Scientist: The target is human RUSC1, an accessory subunit of the AP-4 complex, with this sequence: DVGHLVLTTLCPALHALVADGLKPFRKDLITGQRRSSPWSVVEASVKPGSSTRSLGTLYSQVSRLAPLSSSRSRFHAFILGLLNTKQLELWFSSLQEDAGLLSLLYLPTGFFSLARGGCPSLSTELLLLLQPLSVLTFHLDLLFE

The starting design is an antibody Fv: VH: QVQLVQSGAEVKKPGSSVKVSCKASGYTFKDYWIEWVRQAPGQGLEWMGIINPQGGSTDYNQRFKGRVTITADESTSTAYMELSSLRSEDTAVYYCAREEYNEGWYFDLWGQGTLVTVSS VL: DIVMTQTPLSLSVTPGQPASISCRSSQSLLYFDGWTYLHWYLQKPGQSPQLLIYEVSNRFSGVPDRFSGSGSGTDFTLKISRVEAEDVGVYYCMQGTDWPITFGQGTKLEIK

Co-folded model of the target and the binder:
């Protein structure tokens, strides 16, 4: 079914996309030198002071799901939540809004760095390809199968 | 079989460089990050650095201050660690280890180790 | 750097008796997500290190249930309920959240 395809193909692909060019440690003057992962990118994208409270709400909900003991499962849950609430474009924009954060998280050749700078059409093209999924609803129970 | 196989033991003179290889097999190389850890004779474990094979991003323990370079070649599923300006204190067993970058950041698979002996 | 301090550094145990190893960090290992990334490794004589316990208390695949981990914040403990001859080696704790990654000094376990 579509839910299974999204979980087994799209979510891993987006996970890999977020890992593209990711620096092993995020180093800044305020938060120090902490490990990076696709899930920690989600955390950084929704921190206090970001432009969107609804993303923070989703992050908080996913973070409290005790059966999701792995960061990969939390990341997949977040993606399903973004699709259910039609916030995927908002999340991509939120990541790209803060050039300072991107430079701390990624090499210049990483997908999000390129999408902000040299190849801005990359994220636009991806979002257009994913737009048909916005009419679907995905149940988080899929993560526990 | 899932494994990391390292290059063989080396004997080096002070001031020279050594490059240790770590070949991965049995899993998708780019899905895991590679760490390097060394162990001097009779001593504990010391972290040297890490590489994300997707794009080659690295971080190093500052104690090695520019003497260590970690690289990866996706086409051969092999990571490399080069340590330059060798000193007798660099005599140690050098390990590579993998970690799933999204899963707790523990090292679930280690190479067999490579003894590097630095003597005049 | 986060300093990881193990006690004792050496431990001699009669087979069948329990053993306990402490690991203390110089600052809290609690990460932003509410999880603690403190791990234990065993290095048997002549071998590479191997993972025993991840994220404080989870046994890695194939690790006997006589091994258990506990703790929070800065204080962590590895316990072996009944030591066997195959448990000989050096035990290390490691934190994986902050640069640079650091290990404890190791605890050598011997059978007496």
């Amino acid at each position: 079914d579509v839910g299974h395809l999204v979980l087994t193909t799209l979510c891993p692909a987006l996970h890999a996309l977020v890992a593209d060019g990711l620096k092993p440690f995020r180093k800044d003057l305020i938060t120090g030198q902490r490990r990076s992962s696709p899930w920690s990118v989600v955390e950084a994208s929704v921190k206090p002071g970001s432009s969107t409270r609804s993303l923070g709400t989703l992050y908080s909900q996913v973070s409290r799901l005790a059966p999701l003991s792995s960061s990969r499962s939390r990341f997949h849950a977040f993606i399903l939540g973004l699709l259910n609430t039609k916030q995927l474009e908002l999340w991509f924009s939120s990541l790209q809004e803060d050039a300072g954060l991107l430079s701390l998280l990624y090499l210049p050749t990483g997908f999000f760095s390129l999408a902000r700078g040299g190849c801005p059409s990359l994220s636009t093209e991806l979002l257009l390809l994913l737009q048909p999924l916005s009419v679907l609803t995905f149940h988080l129970d899929l993560l526990f199968e | 079989q899932v494994q990391l196989v390292q290059s063989g033991a080396e004997v080096k003179k002070p001031g020279s460089s050594v490059k240790v290889s770590c070949k991965a097999s049995g899993y998708t190389f780019k899905d895991y990050w590679i760490e390097w850890v060394r162990q001097a004779p009779g001593q504990g474990l010391e972290w040297m650095g890490i590489i994300n094979p997707q794009g080659g991003s690295t971080d190093y323990n500052q104690r090695f201050k520019g003497r260590v370079t970690i690289t990866a070649d996706e086409s051969t599923s092999t990571a490399y660690m080069e340590l330059s300006s060798l000193r007798s204190e660099d005599t140690a067993v050098y390990y590579c280890a993998r970690e799933e970058y999204n899963e707790g950041w523990y090292f679930d698979l280690w190479g067999q180790g490579t003894l590097v002996t630095v003597s005049s | 750097d986060i300093v990881m301090t193990q006690t004792p550094l050496s431990l001699s145990v009669t087979p069948g008796q329990p053993a306990s190893i402490s690991c203390r960090s110089s600052q809290s290992l609690l990460y932003f997500d509410g999880w603690t990334y403190l791990h234990w490794y065993l290095q048997k004589p002549g071998q590479s290190p191997q993972l025993l316990i991840y994220e404080v208390s989870n046994r890695f695949s194939g690790v006997p249930d006589r091994f258990s981990g506990s703790g929070s914040g800065t204080d962590f403990t590895l316990k072996i309920s009944r030591v066997e001859a195959e448990d000989v080696g050096v035990y290390y704790c490691m934190q994986g959240t902050d640069w640079p990654i650091t290990f404890g000094q190791g605890t050598k376990l011997e059978i007496k």

How does it sit on the target?

Colleague: Numbering sequentially along each chain, heavy-chain Trp33, Trp47 and Ile50 and light-chain Trp99 and Ile101 cover a hydrophobic patch formed by target Leu22, Pro24 and Phe25. Heavy-chain Glu35 and Glu99 form salt bridges with target Arg35, and other acidic side chains meet target Lys27, Arg72 and Arg74. All structures and binding effects here are computed, and none has been tested experimentally.

Scientist: What's the binding verdict on heavy-chain Asp59Tyr with light-chain Tyr31Asp?

Colleague: Unfavorable: much weaker predicted binding. Asp59 pairs with target Lys27 and hydrogen-bonds to the backbone of target Phe25, while Tyr31 rests against target Arg34. Losing either the charge or the ring could be costly, but the variant has no reliable placement from which to read new contacts.

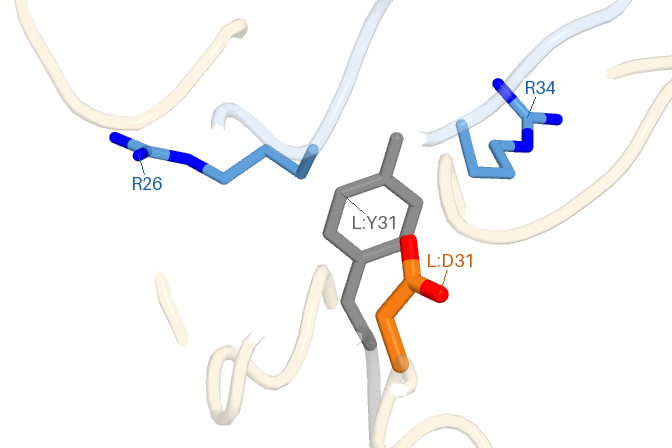
Light-chain Tyr31Asp is shown with the old binder overlaid on the new pose, the old side chain gray, the new one orange, and target Arg26 and Arg34 blue. Dashes in these pictures mark polar contacts in a single prediction; the text counts only contacts that most of the models share.

Scientist: Does heavy-chain Glu100Tyr with Asn102Glu damage binding?

Colleague: It does; predicted binding suffers badly. In CDR-H3, Glu100 forms a salt bridge with target Arg72, and Asn102 hydrogen-bonds to target His15. The new arrangement is uncertain, but tyrosine cannot keep that bridge, and glutamate may be too long for position 102.

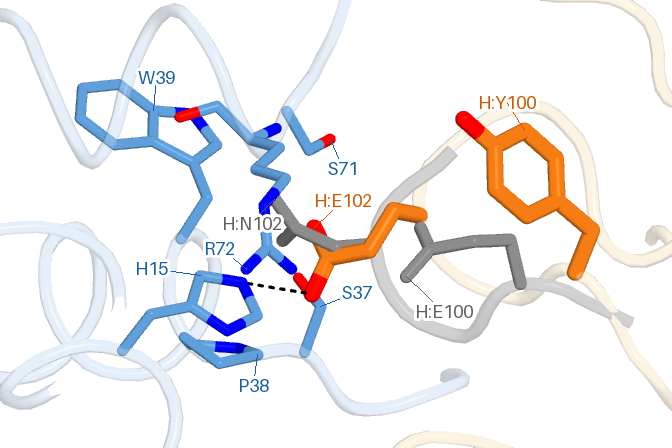
Heavy-chain Glu100Tyr and Asn102Glu appear with target His15, Pro38, Trp39 and Arg72.

Scientist: What would you expect from heavy-chain Ser57Gly with light-chain Gly96Asp?

Colleague: Expect far weaker binding, likely. Ser57 lies against target Leu107, and Gly96 grazes target Arg35. An aspartate near arginine sounds attractive, but there may be no room, and glycine at 57 gives up a side chain. With no dependable model of this complex, both explanations are guesses.

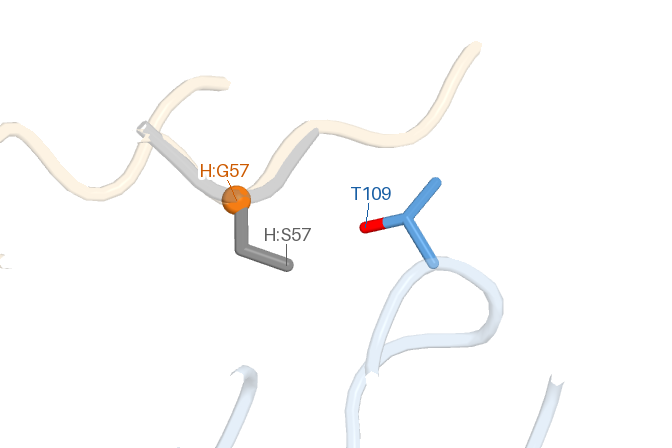
Heavy-chain Ser57Gly appears with target Thr109, the old binder overlaid on the new pose.

Scientist: What's the verdict on heavy-chain Asn102Asp with Glu103Ser?

Colleague: Favorable: stronger predicted binding, and this becomes the parent sequence. Asp102 keeps the hydrogen bond to target His15 and adds others to Ser37 and the Trp39 backbone. A carboxylate of about asparagine's size plausibly suits these hydrogen-bond donors. Glu103 only brushes target Ser70 and Arg72, and Ser103 makes no lasting contact, though it may still contribute. Elsewhere, heavy-chain Trp33 gains contact with target Lys23, while light-chain Asp33 loses its salt bridge to target Arg74.

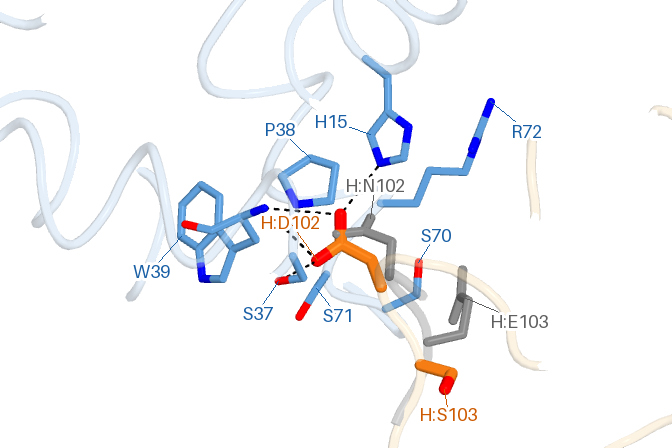
Heavy-chain Asn102Asp and Glu103Ser appear with target His15, Ser37, Trp39, Ser70 and Arg72.

Scientist: Assess whether heavy-chain Trp33Ile, Glu35Tyr and Gln54His together damage binding.

Colleague: They do; modeled binding falls sharply. In the parent sequence, Trp33 spans target Leu22, Lys23 and Pro24, Glu35 sits just within reach of target Arg35, and Gln54 hydrogen-bonds to the backbone of target Ala16. I suspect isoleucine cannot replace the broad indole surface, but the new contacts are unresolved and any of the three could be responsible.

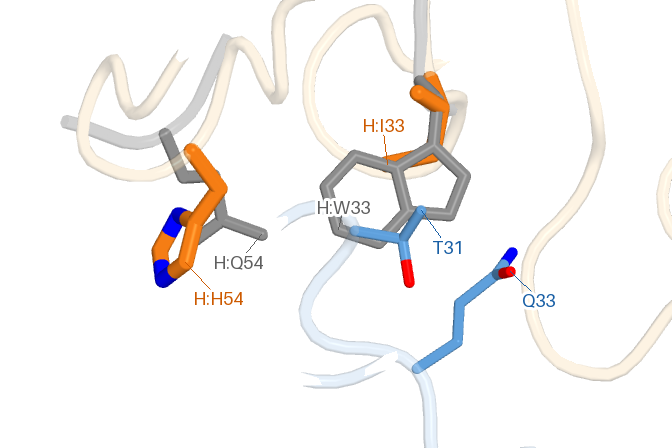
Heavy-chain Trp33Ile and Gln54His appear with target Thr31 and Gln33, the old binder overlaid on the new pose.

Scientist: What if heavy-chain Asp102Gln and light-chain Trp99Asp were applied?

Colleague: Expect much weaker binding, probably. Asp102 holds the polar network around target His15 and Ser37, and Trp99 leans on target Phe25 and Gln33. The variant finds no convincing position on the target. Glutamine's extra length and missing charge may disrupt the network, while aspartate is a poor partner for a phenyl ring.

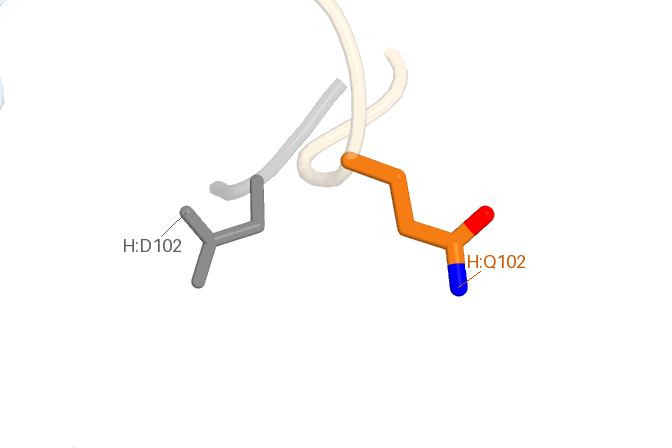
Heavy-chain Asp102Gln appears with the old binder overlaid on the new pose and no target residue near enough to draw.

Scientist: What's the binding verdict on heavy-chain Gln54Tyr with Gly55Tyr?

Colleague: Unfavorable: a large predicted loss. This CDR-H2 turn lies close to the target, with Gln54 bonded backbone to backbone with target Gly21 and Gly55 skimming target Leu107. Two rings might crowd or reshape the turn, although the modeled complex is too uncertain to show it.

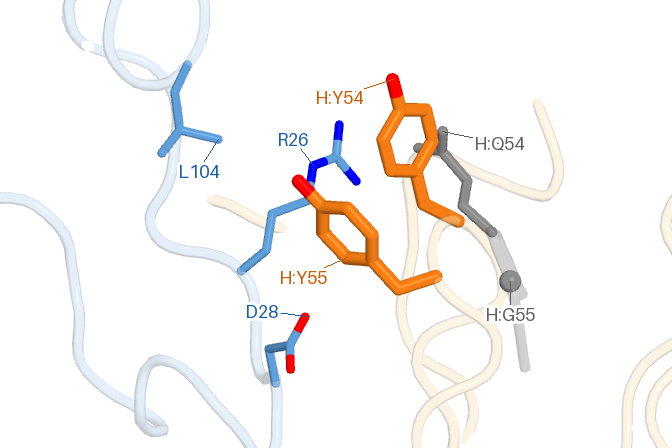
Heavy-chain Gln54Tyr and Gly55Tyr appear with target Arg26, Asp28 and Leu104, the old binder overlaid on the new pose.

Scientist: Does heavy-chain Gln54Arg with light-chain Phe32Tyr and Trp35Tyr damage binding?

Colleague: It doesn't; predicted binding improves, giving a new parent sequence. Arg54 loses glutamine's hydrogen bond to target Ala16 but lies along Ala16, Ala19 and Asp20, keeping the backbone bond to Gly21. Tyr32 retains the contact with target Arg34 and adds a hydrogen bond to Glu43. Tyr35 rests against and hydrogen-bonds to target Arg74, which tryptophan hardly reaches. Hydroxyl-bearing rings seem to suit this charged surface, though no substitution can be credited alone.

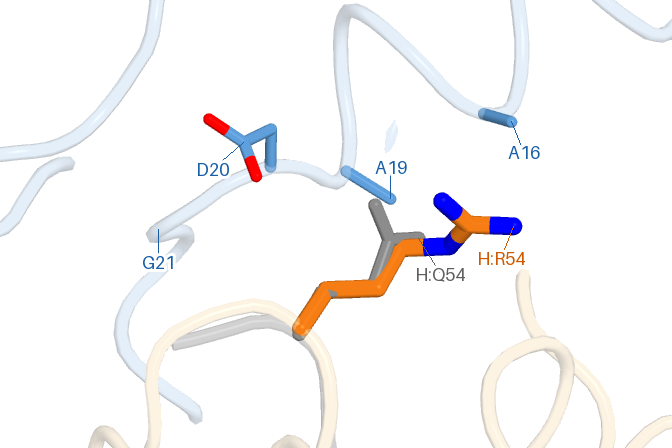
Heavy-chain Gln54Arg appears with target Ala16, Ala19, Asp20 and Gly21.

Scientist: What would you expect from heavy-chain Arg54Phe and Ser57Met with light-chain Gly96Trp?

Colleague: Expect far weaker binding, likely. A rigid ring replaces the flexible arginine along target Ala16 and Ala19, and larger side chains arrive beside target Leu107 and Arg35. Crowding is a reasonable inference, but there is no trustworthy structure to locate it.

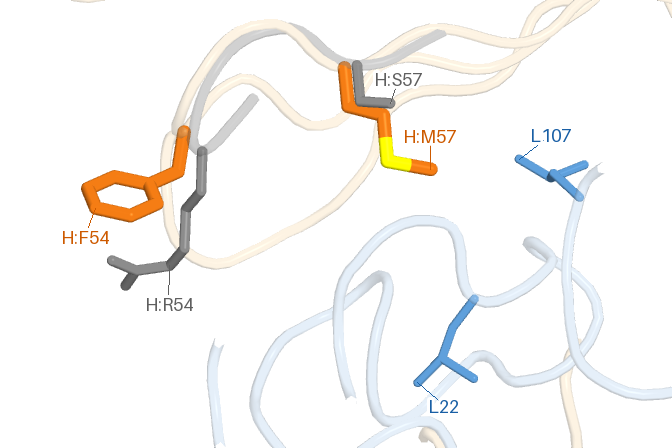
Heavy-chain Arg54Phe and Ser57Met appear with target Leu22 and Leu107, the old binder overlaid on the new pose.

Scientist: And the verdict on heavy-chain Ile50Asn with light-chain Asp33Asn?

Colleague: Unfavorable: much weaker computed binding. Ile50 sits against target Pro24, whereas Asp33 has no persistent contact in the parent sequence. That makes a polar amide on the hydrophobic patch the likelier culprit, though the substitutions come together and their new contacts cannot be assigned.

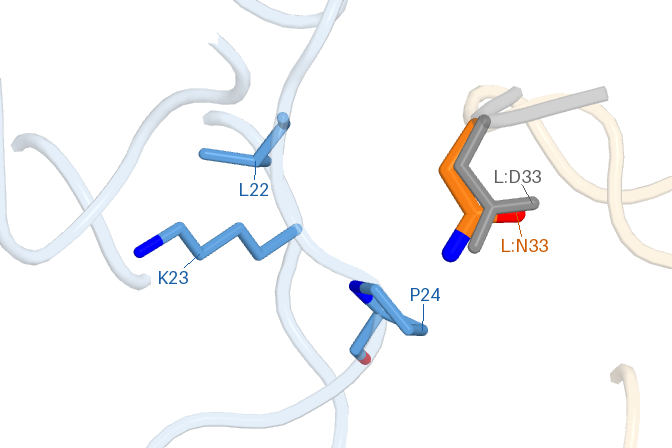
Light-chain Asp33Asn appears with target Leu22, Lys23 and Pro24, the old binder overlaid on the new pose.

Scientist: Assess whether light-chain Asp33Glu, Asp98Tyr and Trp99Tyr damage binding.

Colleague: They don't; modeled binding improves, and all three enter the parent sequence. The longer Glu33 reaches target Ser63. Tyr98 settles against target Arg34, which aspartate only grazes. Tyr99 preserves tryptophan's contacts with target Phe25 and Gln33, suggesting that a smaller aromatic ring suffices. Nearby, light-chain Tyr31 takes over the hydrogen bond to target Glu43 from light-chain Tyr32, which now bonds to target Arg34.

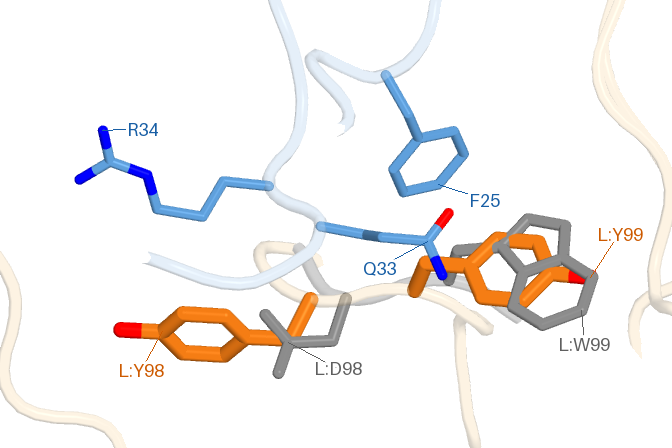
Light-chain Asp98Tyr and Trp99Tyr appear with target Phe25, Gln33 and Arg34.

Scientist: What if heavy-chain Ser57Trp, Thr58Ile and Asp102Glu were applied?

Colleague: Expect much weaker binding, probably. Ser57 touches target Leu107, Thr58 lies at the edge of target Pro24, and Asp102 nestles among target His15, Ser37, Pro38, Trp39, Ser71 and Arg72. Glutamate keeps the charge but may overfill that site, and tryptophan may be too bulky at 57. The variant's placement is too doubtful to tell.

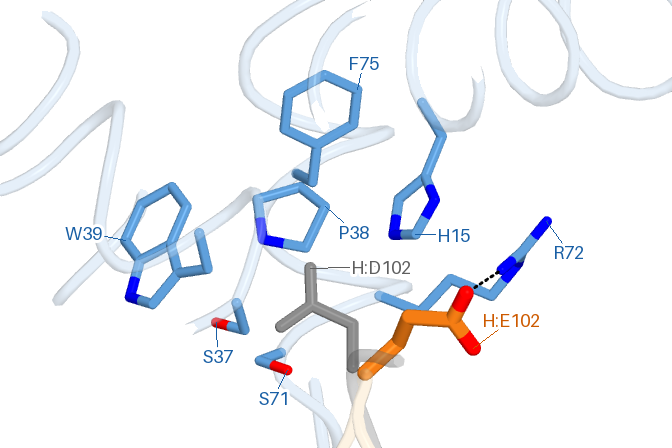
Heavy-chain Asp102Glu appears with target His15, Ser37, Trp39, Arg72 and Phe75.

Scientist: What's the binding verdict on light-chain Tyr98Asp alone?

Colleague: Indifferent: no real predicted change, so the parent sequence keeps Tyr98. Aspartate trades the ring's contact with target Arg34 for a salt bridge, so either chemistry appears to serve. Neighbors adjust too: light-chain Glu33 gains a hydrogen bond to target Trp39 but approaches the like-charged target Glu43. This reversal suggests that the earlier gain does not depend on Tyr98.

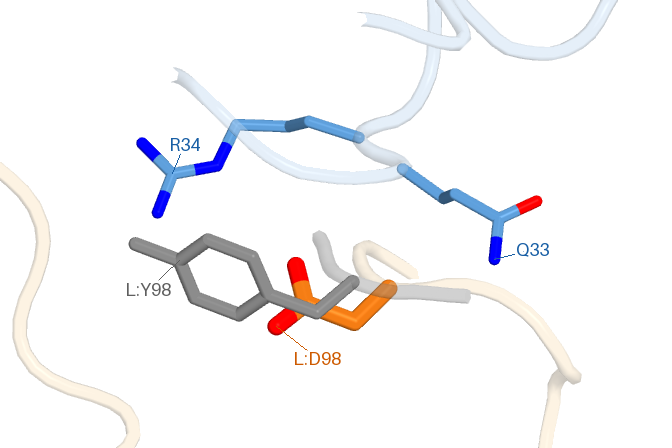
Light-chain Tyr98Asp appears with target Gln33 and Arg34.

Scientist: Does heavy-chain Ile50Phe with light-chain Tyr32His damage binding?

Colleague: It does; predicted binding suffers greatly. Ile50 fits against target Pro24, and Tyr32 contacts target Arg34 and Glu43. Phenylalanine is hydrophobic but may have an unsuitable shape, while histidine may lack tyrosine's reach. No clear binding arrangement emerges to separate these possibilities.

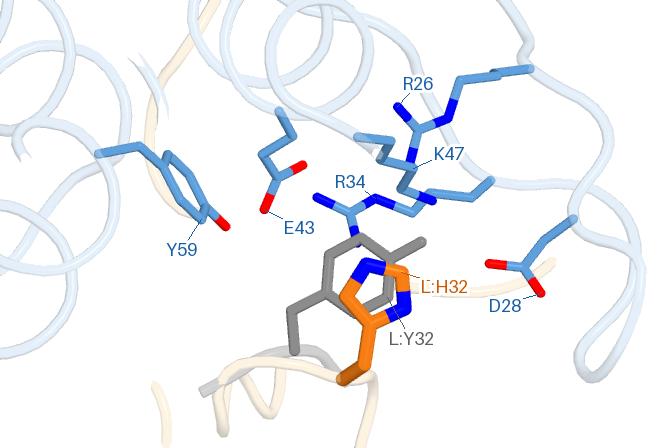
Light-chain Tyr32His appears with target Arg26, Asp28, Arg34, Glu43, Lys47 and Tyr59.

Scientist: Which design comes out best overall?

Colleague: The one with heavy-chain Gln54Arg, Asn102Asp and Glu103Ser, and light-chain Phe32Tyr, Asp33Glu, Trp35Tyr, Asp98Tyr and Trp99Tyr. It is predicted to bind far better than the start, with a confidently modeled interface. Its sequence is: VH: QVQLVQSGAEVKKPGSSVKVSCKASGYTFKDYWIEWVRQAPGQGLEWMGIINPRGGSTDYNQRFKGRVTITADESTSTAYMELSSLRSEDTAVYYCAREEYDSGWYFDLWGQGTLVTVSS VL: DIVMTQTPLSLSVTPGQPASISCRSSQSLLYYEGYTYLHWYLQKPGQSPQLLIYEVSNRFSGVPDRFSGSGSGTDFTLKISRVEAEDVGVYYCMQGTYYPITFGQGTKLEIK

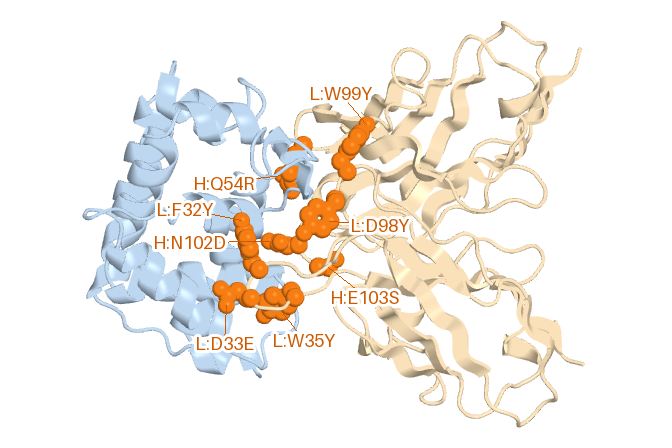
The whole final complex shows the target in pale blue, the binder in pale orange, and side chains that differ from the start as orange spheres.

Scientist: So what does this target want from a binder?

Colleague: The predictions favor hydrophobic cover for target Leu22, Pro24 and Phe25, from heavy-chain Trp33, Trp47 and Ile50 and an aromatic ring at light-chain 99. They favor acidic side chains at heavy-chain 35, 59, 99 and 100, facing target Lys27, Arg35 and Arg72, and a short hydrogen-bond acceptor, aspartate in the best design, at heavy-chain 102. Tyrosines at light-chain 31, 32 and 35 suit target Arg34, Glu43 and Arg74, while light-chain 98 accepts tyrosine or aspartate.

They disfavor variants with rings at heavy-chain 54 or 55, longer side chains at heavy-chain 102, or replacements for heavy-chain Ile50, heavy-chain Ser57 or light-chain Gly96. Those substitutions always come with others, so each warning is tentative. Overall, the favored designs preserve the close-fitting core and add hydrogen bonds around it.